A binder for this site on a DUF1840 domain-containing protein from Gammaproteobacteria faces a mixed chemical problem. Helices present leucine, isoleucine and methionine side chains next to charged groups, including the aspartates of an adjoining loop. Covering nonpolar surface is generally favorable, but stripping water from a nearby charge is costly unless a polar partner takes its place.

The target sequence was: MLVTFKTKYYSEITLFGHIATHLLNIMGHSGTVPGAFRPEELPAALQKLMIAVDDKTNMTTDTTIDDDNDDEHDVSLRSRALPVIALLQSAIDANVNVMWE

The starting binder, a nanobody of 125 residues, was: QLQLQESGPGLVKPSETLSLTCTVSGGASISYYLYWGWIRQPPGKGLEWIGHISFSGRTNYNPSLENRVTISVDTSKNQFSLKLSSVTAADTAVYYCARGNVWGPPGTVGFFDYRGQGTLVTVSS

This is the structural model for those sequences.
Amino acid sequence: MLVTFKTKYYSEITLFGHIATHLLNIMGHSGTVPGAFRPEELPAALQKLMIAVDDKTNMTTDTTIDDDNDDEHDVSLRSRALPVIALLQSAIDANVNVMWE
Amino acid sequence: QLQLQESGPGLVKPSETLSLTCTVSGGASISYYLYWGWIRQPPGKGLEWIGHISFSGRTNYNPSLENRVTISVDTSKNQFSLKLSSVTAADTAVYYCARGNVWGPPGTVGFFDYRGQGTLVTVSS
Repeated sequence: MLVTFKTKYYSEITLFGHIATHLLNIMGHSGTVPGAFRPEELPAALQKLMIAVDDKTNMTTDTTIDDDNDDEHDVSLRSRALPVIALLQSAIDANVNVMWE
Repeated sequence: QLQLQESGPGLVKPSETLSLTCTVSGGASISYYLYWGWIRQPPGKGLEWIGHISFSGRTNYNPSLENRVTISVDTSKNQFSLKLSSVTAADTAVYYCARGNVWGPPGTVGFFDYRGQGTLVTVSS
């Protein structure tokens, strides 16, 4: 299943559904699809995502393929979070919604 | 449209503290980006990573400089700064402020995806 994040002035970002749900959970959302953040909700969502990327939590640790594929997802989630961070930054600057479907 | 502008004295005496400020304009607040930092280029040499600071205040410094370096952020002025203590002639360089991105390896110049024009700081008596 694919989930696409959208905002008015930035390129769409399409992710596998479980990756998108994980990022949404980090941002403080249940991860239900479809969904949206209003402009006033975006600063808090962005900050939560940036904390997770900076903090060397599950998103910043390299993975081992023999132990647990969750470690591999942590590296992938950091790589996937950066474009979503950029999309959120664009939406905040323009004072527009972010949605996903 | 992001703009980074270095400012500070162009001449610093040996043993004193080099102090530079980077003013960030033309984009969202400095607090909406993950990392900010400093690089320098001594005359005739390659670029050297000095360090960076995260939006939450965590710092990472070049080990060869770390006991002399302080990087800080002032979100109310949309600025971040560099202090380098106990300077010598070896610290003469063009200093650049820069925005970091986790796409590149931390602790390298490649960590930064955008930088200012640079300012020459000369250490001389």

All structures and changes in binding described here were computed rather than measured. Residues are numbered sequentially along each chain, without an antibody numbering scheme. Each candidate carried one mutation in the binder and was compared with the parent sequence, meaning the best design up to that point.

For the binder carrying Phe55→Ser, predicted association with the target was strongly disfavored relative to the parent sequence. In CDR2, Phe55 had rested against the target's Met50, Ile51 and Asp54, whereas the serine variant could not be placed reliably. A small polar side chain probably left too much of this largely nonpolar patch uncovered.

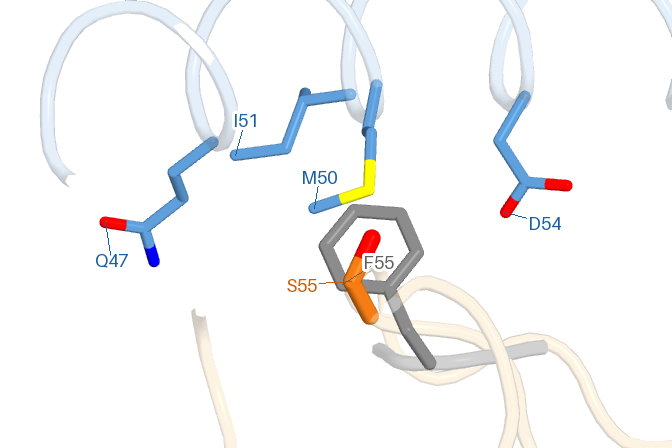
Phe55→Ser is shown with the old side chain in gray, the new one in orange, and target residues Gln47, Met50, Ile51 and Asp54 in blue. These views use one predicted model apiece and draw its polar contacts as dashes; the text follows the consensus of the predictions, so the two can differ.

Computed against the parent sequence, Trp103→Ile was positive for binding, and it was carried forward. The CDR3 tryptophan had lain against the target's Leu82 and Pro83, while isoleucine only grazed Leu82. Reduced contact does not explain a gain, though the bulky indole may have been awkward to accommodate.

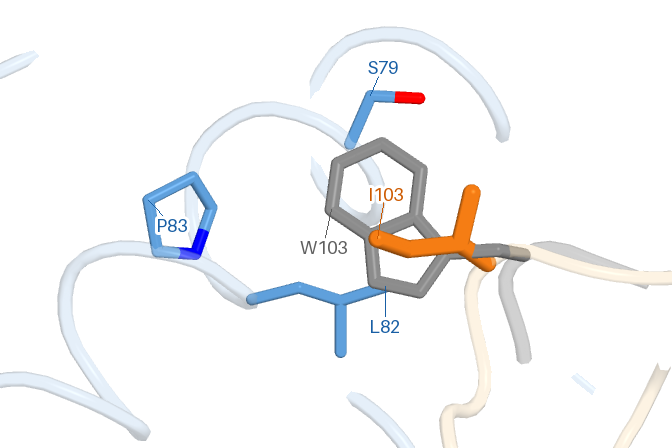
Trp103→Ile is shown beside target residues Ser79, Leu82 and Pro83.

After Gly27→Asn, the predicted affinity was lower. Either residue at this CDR1 position only brushed the target's Asp93, but the binder shifted. Its Ser56 gained a hydrogen bond to target Asp54, while its Tyr35 lost packing there and its Ala28 lost a backbone hydrogen bond to target Asp93. Glycine may have allowed a loop shape less accessible to asparagine.

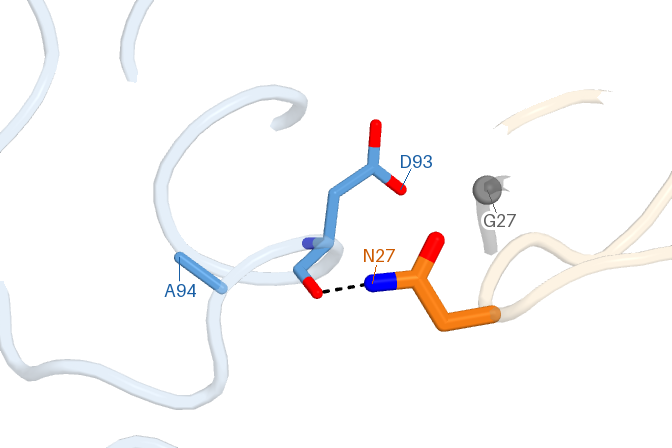
Gly27→Asn appears with target residues Asp93 and Ala94.

With Tyr32→Arg, modelled association was much less favorable than for the parent sequence. In CDR1, Tyr32 had nestled against the target's Pro43, Leu46 and Ile92, with a backbone hydrogen bond to Gln89. No dependable arrangement emerged for the arginine variant, presumably because a flexible, charged side chain was a poor substitute for a ring among nonpolar neighbors.

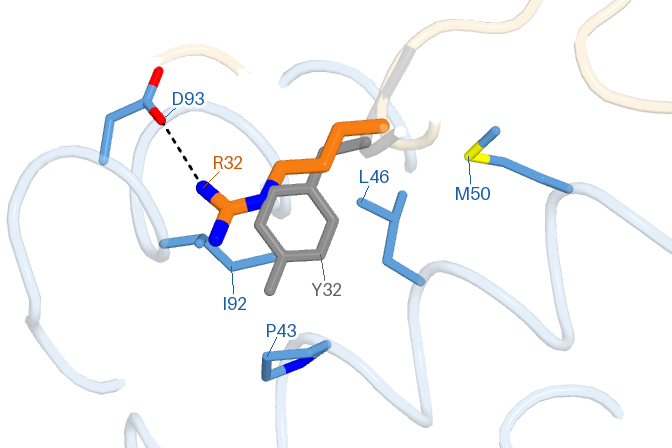
Tyr32→Arg is drawn among target residues Pro43, Leu46, Met50, Ile92 and Asp93.

Tyr35→Phe came out strongly negative for computed binding. The binder's Tyr35 had both leaned on the target's Asp54 and hydrogen-bonded to it, and with phenylalanine the position of the binder became uncertain. Since the two side chains differ only by a hydroxyl, the comparison suggested that this polar group mattered and that the ring alone was insufficient.

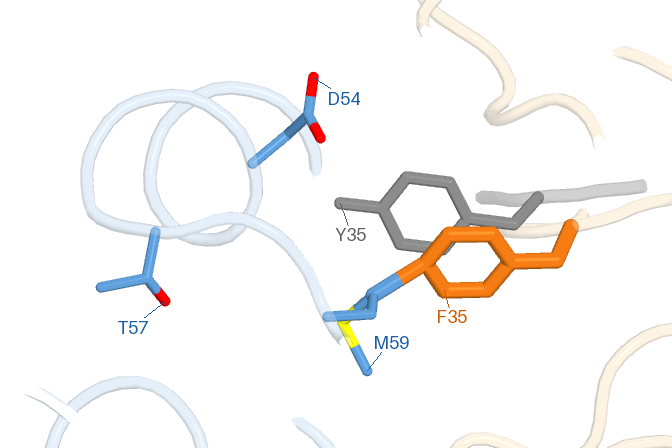
Tyr35→Phe is shown near target residues Asp54, Thr57 and Met59.

After Leu34→His, the expected affinity was far lower. Leucine at this CDR1 position had made nonpolar contact with the target's Met50, and the histidine variant yielded no trustworthy complex. The nitrogens of an imidazole need hydrogen-bond partners when buried, which the surface around a methionine probably could not supply.

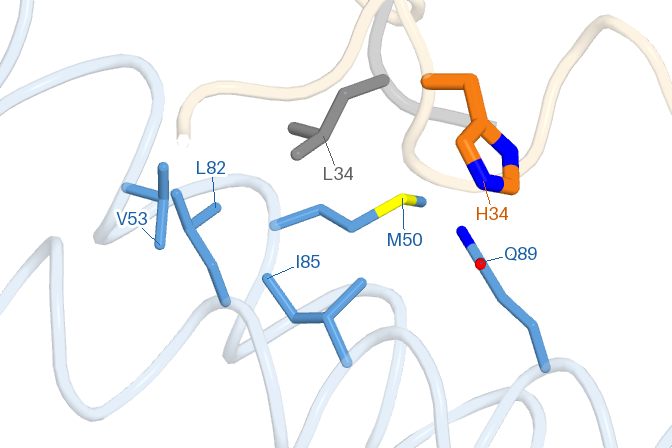
Leu34→His is overlaid on the parent's pose, with target residues Met50, Val53, Leu82, Ile85 and Gln89.

For the candidate carrying Tyr35→Lys, predicted association was heavily disfavored. Lysine could in principle have paired with the target's Asp54, the residue that tyrosine touched and hydrogen-bonded to, but the variant had no well-defined placement. Taken with the phenylalanine result, this implied that the position needed a polar group held on a rigid ring, and that opposite charge was no replacement.

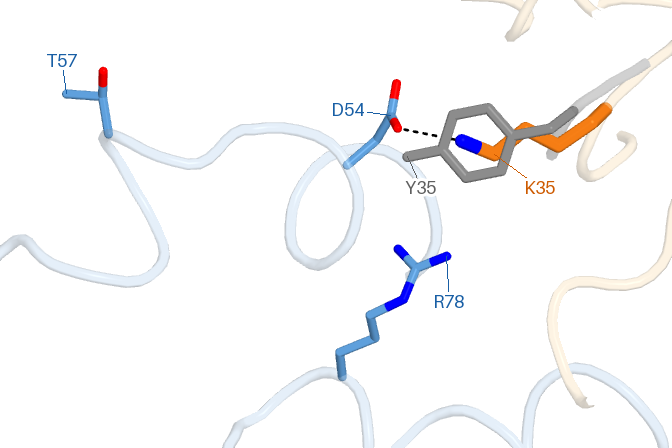
Tyr35→Lys appears beside target residues Asp54, Thr57 and Arg78.

Computed against the parent sequence, Leu34→Phe was negative for binding. Phenylalanine kept leucine's contact with the target's Met50 and also reached Val53 and Ile85, but the binder's neighboring Tyr35 lost its packing against target Asp54. The larger ring may have gained its own contacts at the expense of the fit of the loop.

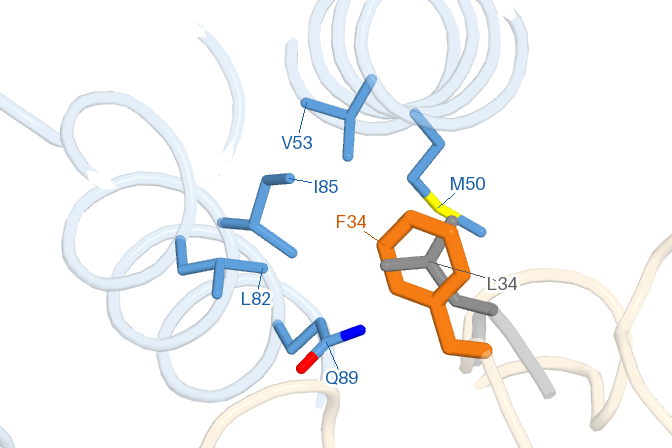
Leu34→Phe is drawn with target residues Met50, Val53, Leu82, Ile85 and Gln89.

After Ala28→Leu, the predicted affinity was higher, and the mutation joined Ile103 in the parent sequence. Alanine had offered a backbone hydrogen bond to the target's Asp93, whereas leucine lay along Gln89, Ile92 and Asp93 on that helix. The binder's Leu34 also gained contact with target Val53. The longer nonpolar side chain probably helped by covering surface beyond alanine's reach.

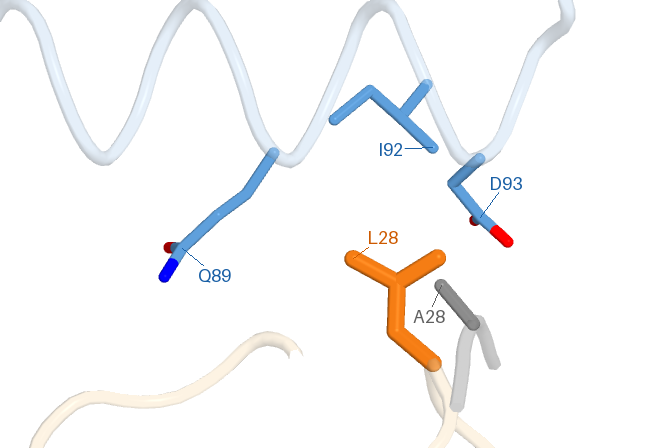
Ala28→Leu is shown against target residues Gln89, Ile92 and Asp93.

For the binder carrying Arg58→Leu, modelled association was far less favorable. This CDR2 arginine had formed salt bridges with the target's Asp54 and Asp55 and touched its Asn58. The leucine variant could not be positioned with confidence. A likely reason was that a hydrocarbon side chain offered the polar loop neither a complementary charge nor hydrogen bonds.

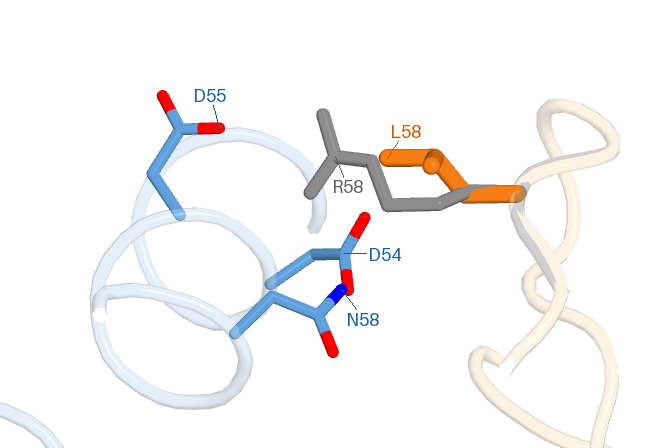
Arg58→Leu is overlaid on the parent's pose, with target residues Asp54, Asp55 and Asn58.

Ser54→His was sharply negative for computed binding. The binder's Ser54 had made only glancing contact with the target's Asp54, yet histidine left the bound arrangement unresolved. So faint a contact does not account for the loss, although a ring may have crowded a part of CDR2 suited to a small residue.

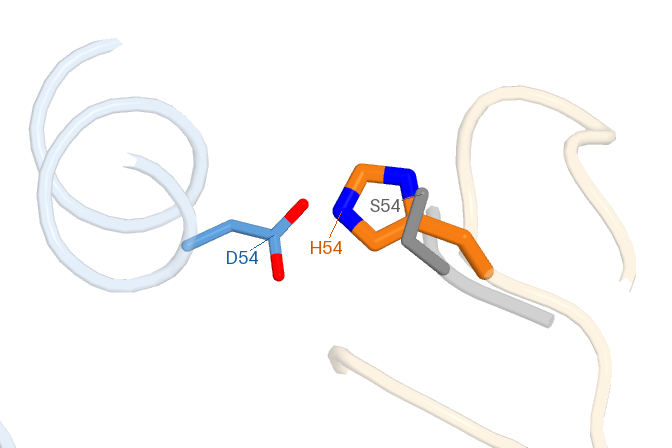
The binder's Ser54→His is shown next to the target's Asp54.

After Val102→Gly, the expected affinity was higher, and glycine was kept. The CDR3 valine had contacted the target's Thr57, Arg78 and Leu82, while glycine scarcely reached Leu82. The binder's Tyr35 gave up its packing and hydrogen bond with target Asp54 and bonded to target Arg78 instead, and the binder's Leu34 traded target Val53 for Ile85. Removing the valine side chain may have let CDR1 settle more favorably.

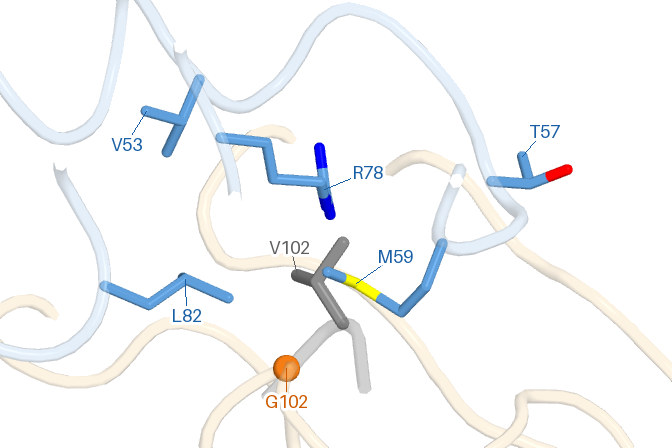
Val102→Gly appears with target residues Val53, Thr57, Met59, Arg78 and Leu82.

With Leu28→Arg, predicted association was strongly disfavored relative to the parent sequence. Arginine still touched the target's Ile92 and Asp93 and added a salt bridge to the latter, but lost leucine's contact with Gln89. An exposed ion pair often yields little because water already solvates both charges, and here it apparently could not replace leucine's fit along the helix.

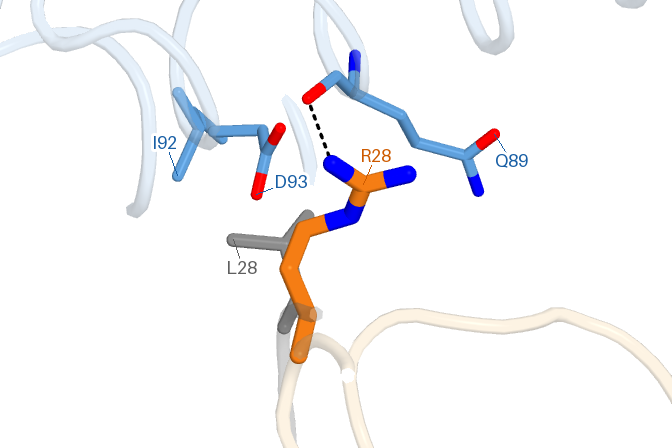
Leu28→Arg is drawn beside target residues Gln89, Ile92 and Asp93.

Computed against the parent sequence, Asn60→Tyr was essentially flat for binding and was not adopted. The CDR2 asparagine had no persistent contact with the target, and tyrosine merely skimmed the target's Asp54. The position seemed to lie at the rim, where extra bulk made little difference.

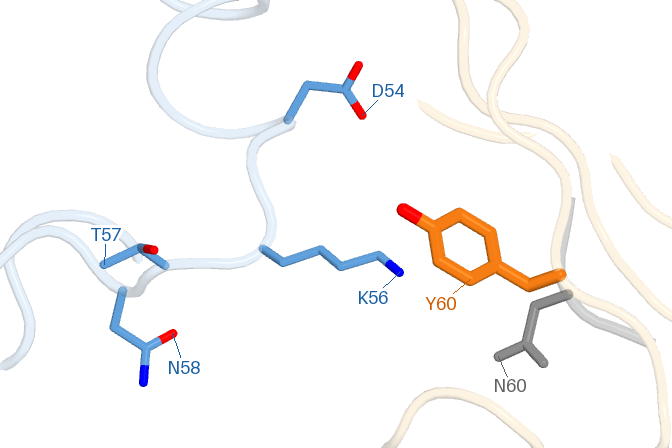
Asn60→Tyr is shown near target residues Asp54, Lys56, Thr57 and Asn58.

After Tyr32→Asp, the modelled affinity was much lower. Tyrosine had covered the target's Pro43, Leu46 and Ile92 while making its backbone hydrogen bond to Gln89, and aspartate gave no credible bound structure. Charges of both signs had now fared badly here, which pointed to a need for nonpolar surface.

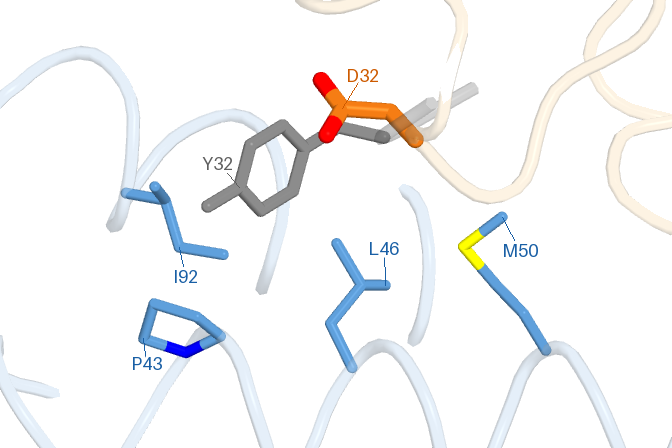
Tyr32→Asp is overlaid on the parent's pose, with target residues Pro43, Leu46, Met50 and Ile92.

For the binder carrying Phe55→Trp, predicted association was greatly disfavored. Tryptophan retained the contacts with the target's Met50, Ile51 and Asp54, reached Gln47, and hydrogen-bonded to the Met50 backbone. However, the binder's Tyr32 lost contact with target Pro43. The indole may have disturbed the neighboring packing, though the contacts do not fully explain so large a loss.

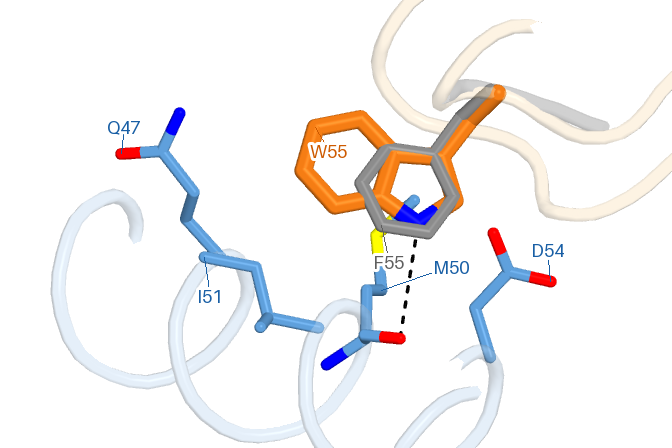
Phe55→Trp appears among target residues Gln47, Met50, Ile51 and Asp54.

Set against the parent sequence, Ser54→Tyr was negative for computed binding. Where serine had hardly met the target's Asp54, tyrosine pressed against it and hydrogen-bonded to the backbone of target Met50. These contacts may have partly offset the cost of added bulk, which would fit a milder loss than that seen with histidine.

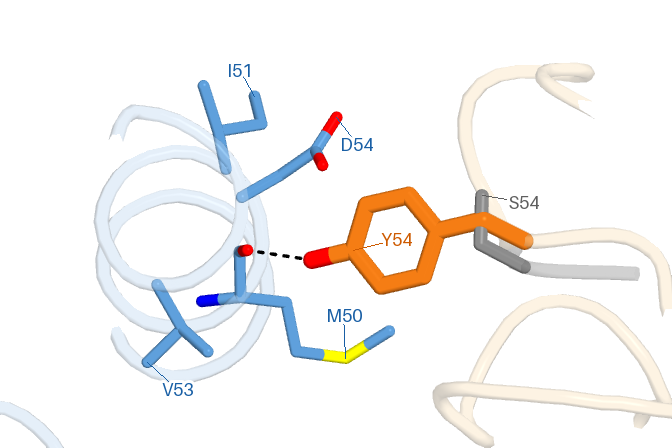
Ser54→Tyr is drawn with target residues Met50, Ile51, Val53 and Asp54.

After Tyr32→Phe, the predicted affinity was about the same, so tyrosine stayed. Phenylalanine preserved the packing with the target's Pro43, Leu46 and Ile92, along with the backbone hydrogen bond to Gln89. The ring therefore seemed to do the work here, in contrast to binder position 35, where removing the hydroxyl had been costly.

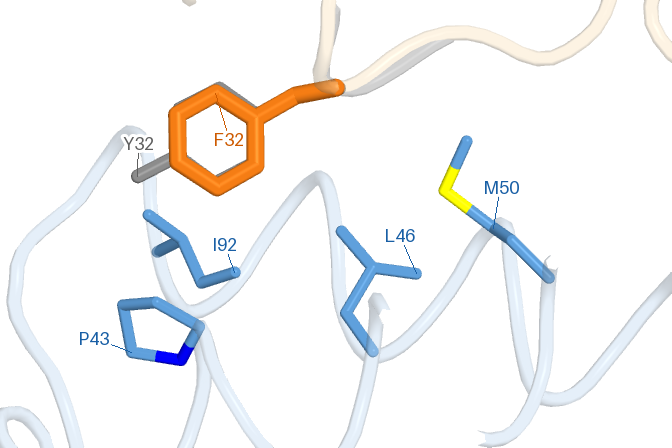
Tyr32→Phe is shown against target residues Pro43, Leu46, Met50 and Ile92.

For the candidate carrying Pro106→Val, modelled association was on par with the parent sequence, which was retained. Neither residue at this CDR3 position made lasting contact with the target. Proline's restriction of the backbone was apparently not needed to hold the rest of the interface in place.

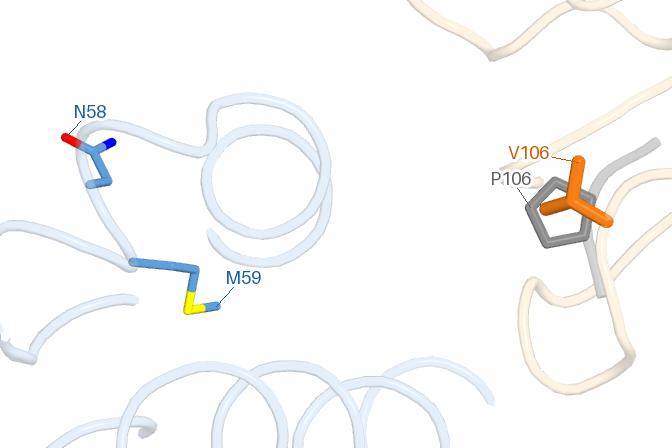
Pro106→Val appears with target residues Asn58 and Met59.

The best design overall carried Ala28→Leu/Val102→Gly/Trp103→Ile. Its predicted binding was far better than that of the starting binder, and its modelled interface was of moderate confidence.

Its sequence was: QLQLQESGPGLVKPSETLSLTCTVSGGLSISYYLYWGWIRQPPGKGLEWIGHISFSGRTNYNPSLENRVTISVDTSKNQFSLKLSSVTAADTAVYYCARGNGIGPPGTVGFFDYRGQGTLVTVSS

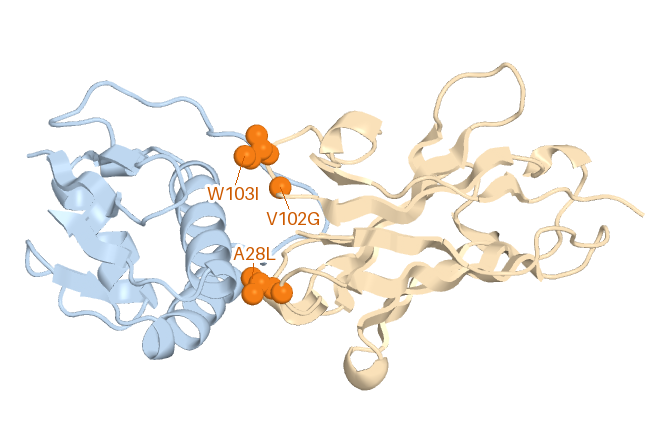
The whole final complex is shown with the target in pale blue, the binder in pale orange, and the side chains that differ from the start as orange spheres.

Taken together, the predictions favored a binder that covered the target's helices with nonpolar side chains of closely matched size. In CDR1, this meant leucine at 28 against target Gln89, Ile92 and Asp93, tyrosine or phenylalanine at 32 against target Pro43, Leu46 and Ile92, and leucine at 34 against target Met50 and Ile85. In CDR2, it meant phenylalanine at 55 over target Met50 and Ile51.

Near the target's charges, the predictions favored tyrosine at binder position 35 and arginine at 58. Both were varied only with earlier partners: in the final complex Tyr35 bonded to target Arg78, and Arg58 rested on target Lys56 without its former salt bridges. The binder's Tyr33 and Ser56 also met the target, at Gln89 and Asp54 respectively, but were never varied. Smaller residues were preferred alongside these contacts, with serine at binder position 54, glycine at 102 and isoleucine at 103.

The changes to avoid in the binder, by these predictions, were charge at 28 or 32, a polar or oversized replacement at 34 or 55, a ring at 54, asparagine at 27, and loss of the hydroxyl at 35 or the arginine at 58. At this site, a side chain that fitted its patch without disturbing its neighbors generally fared better than one that simply touched more of the target.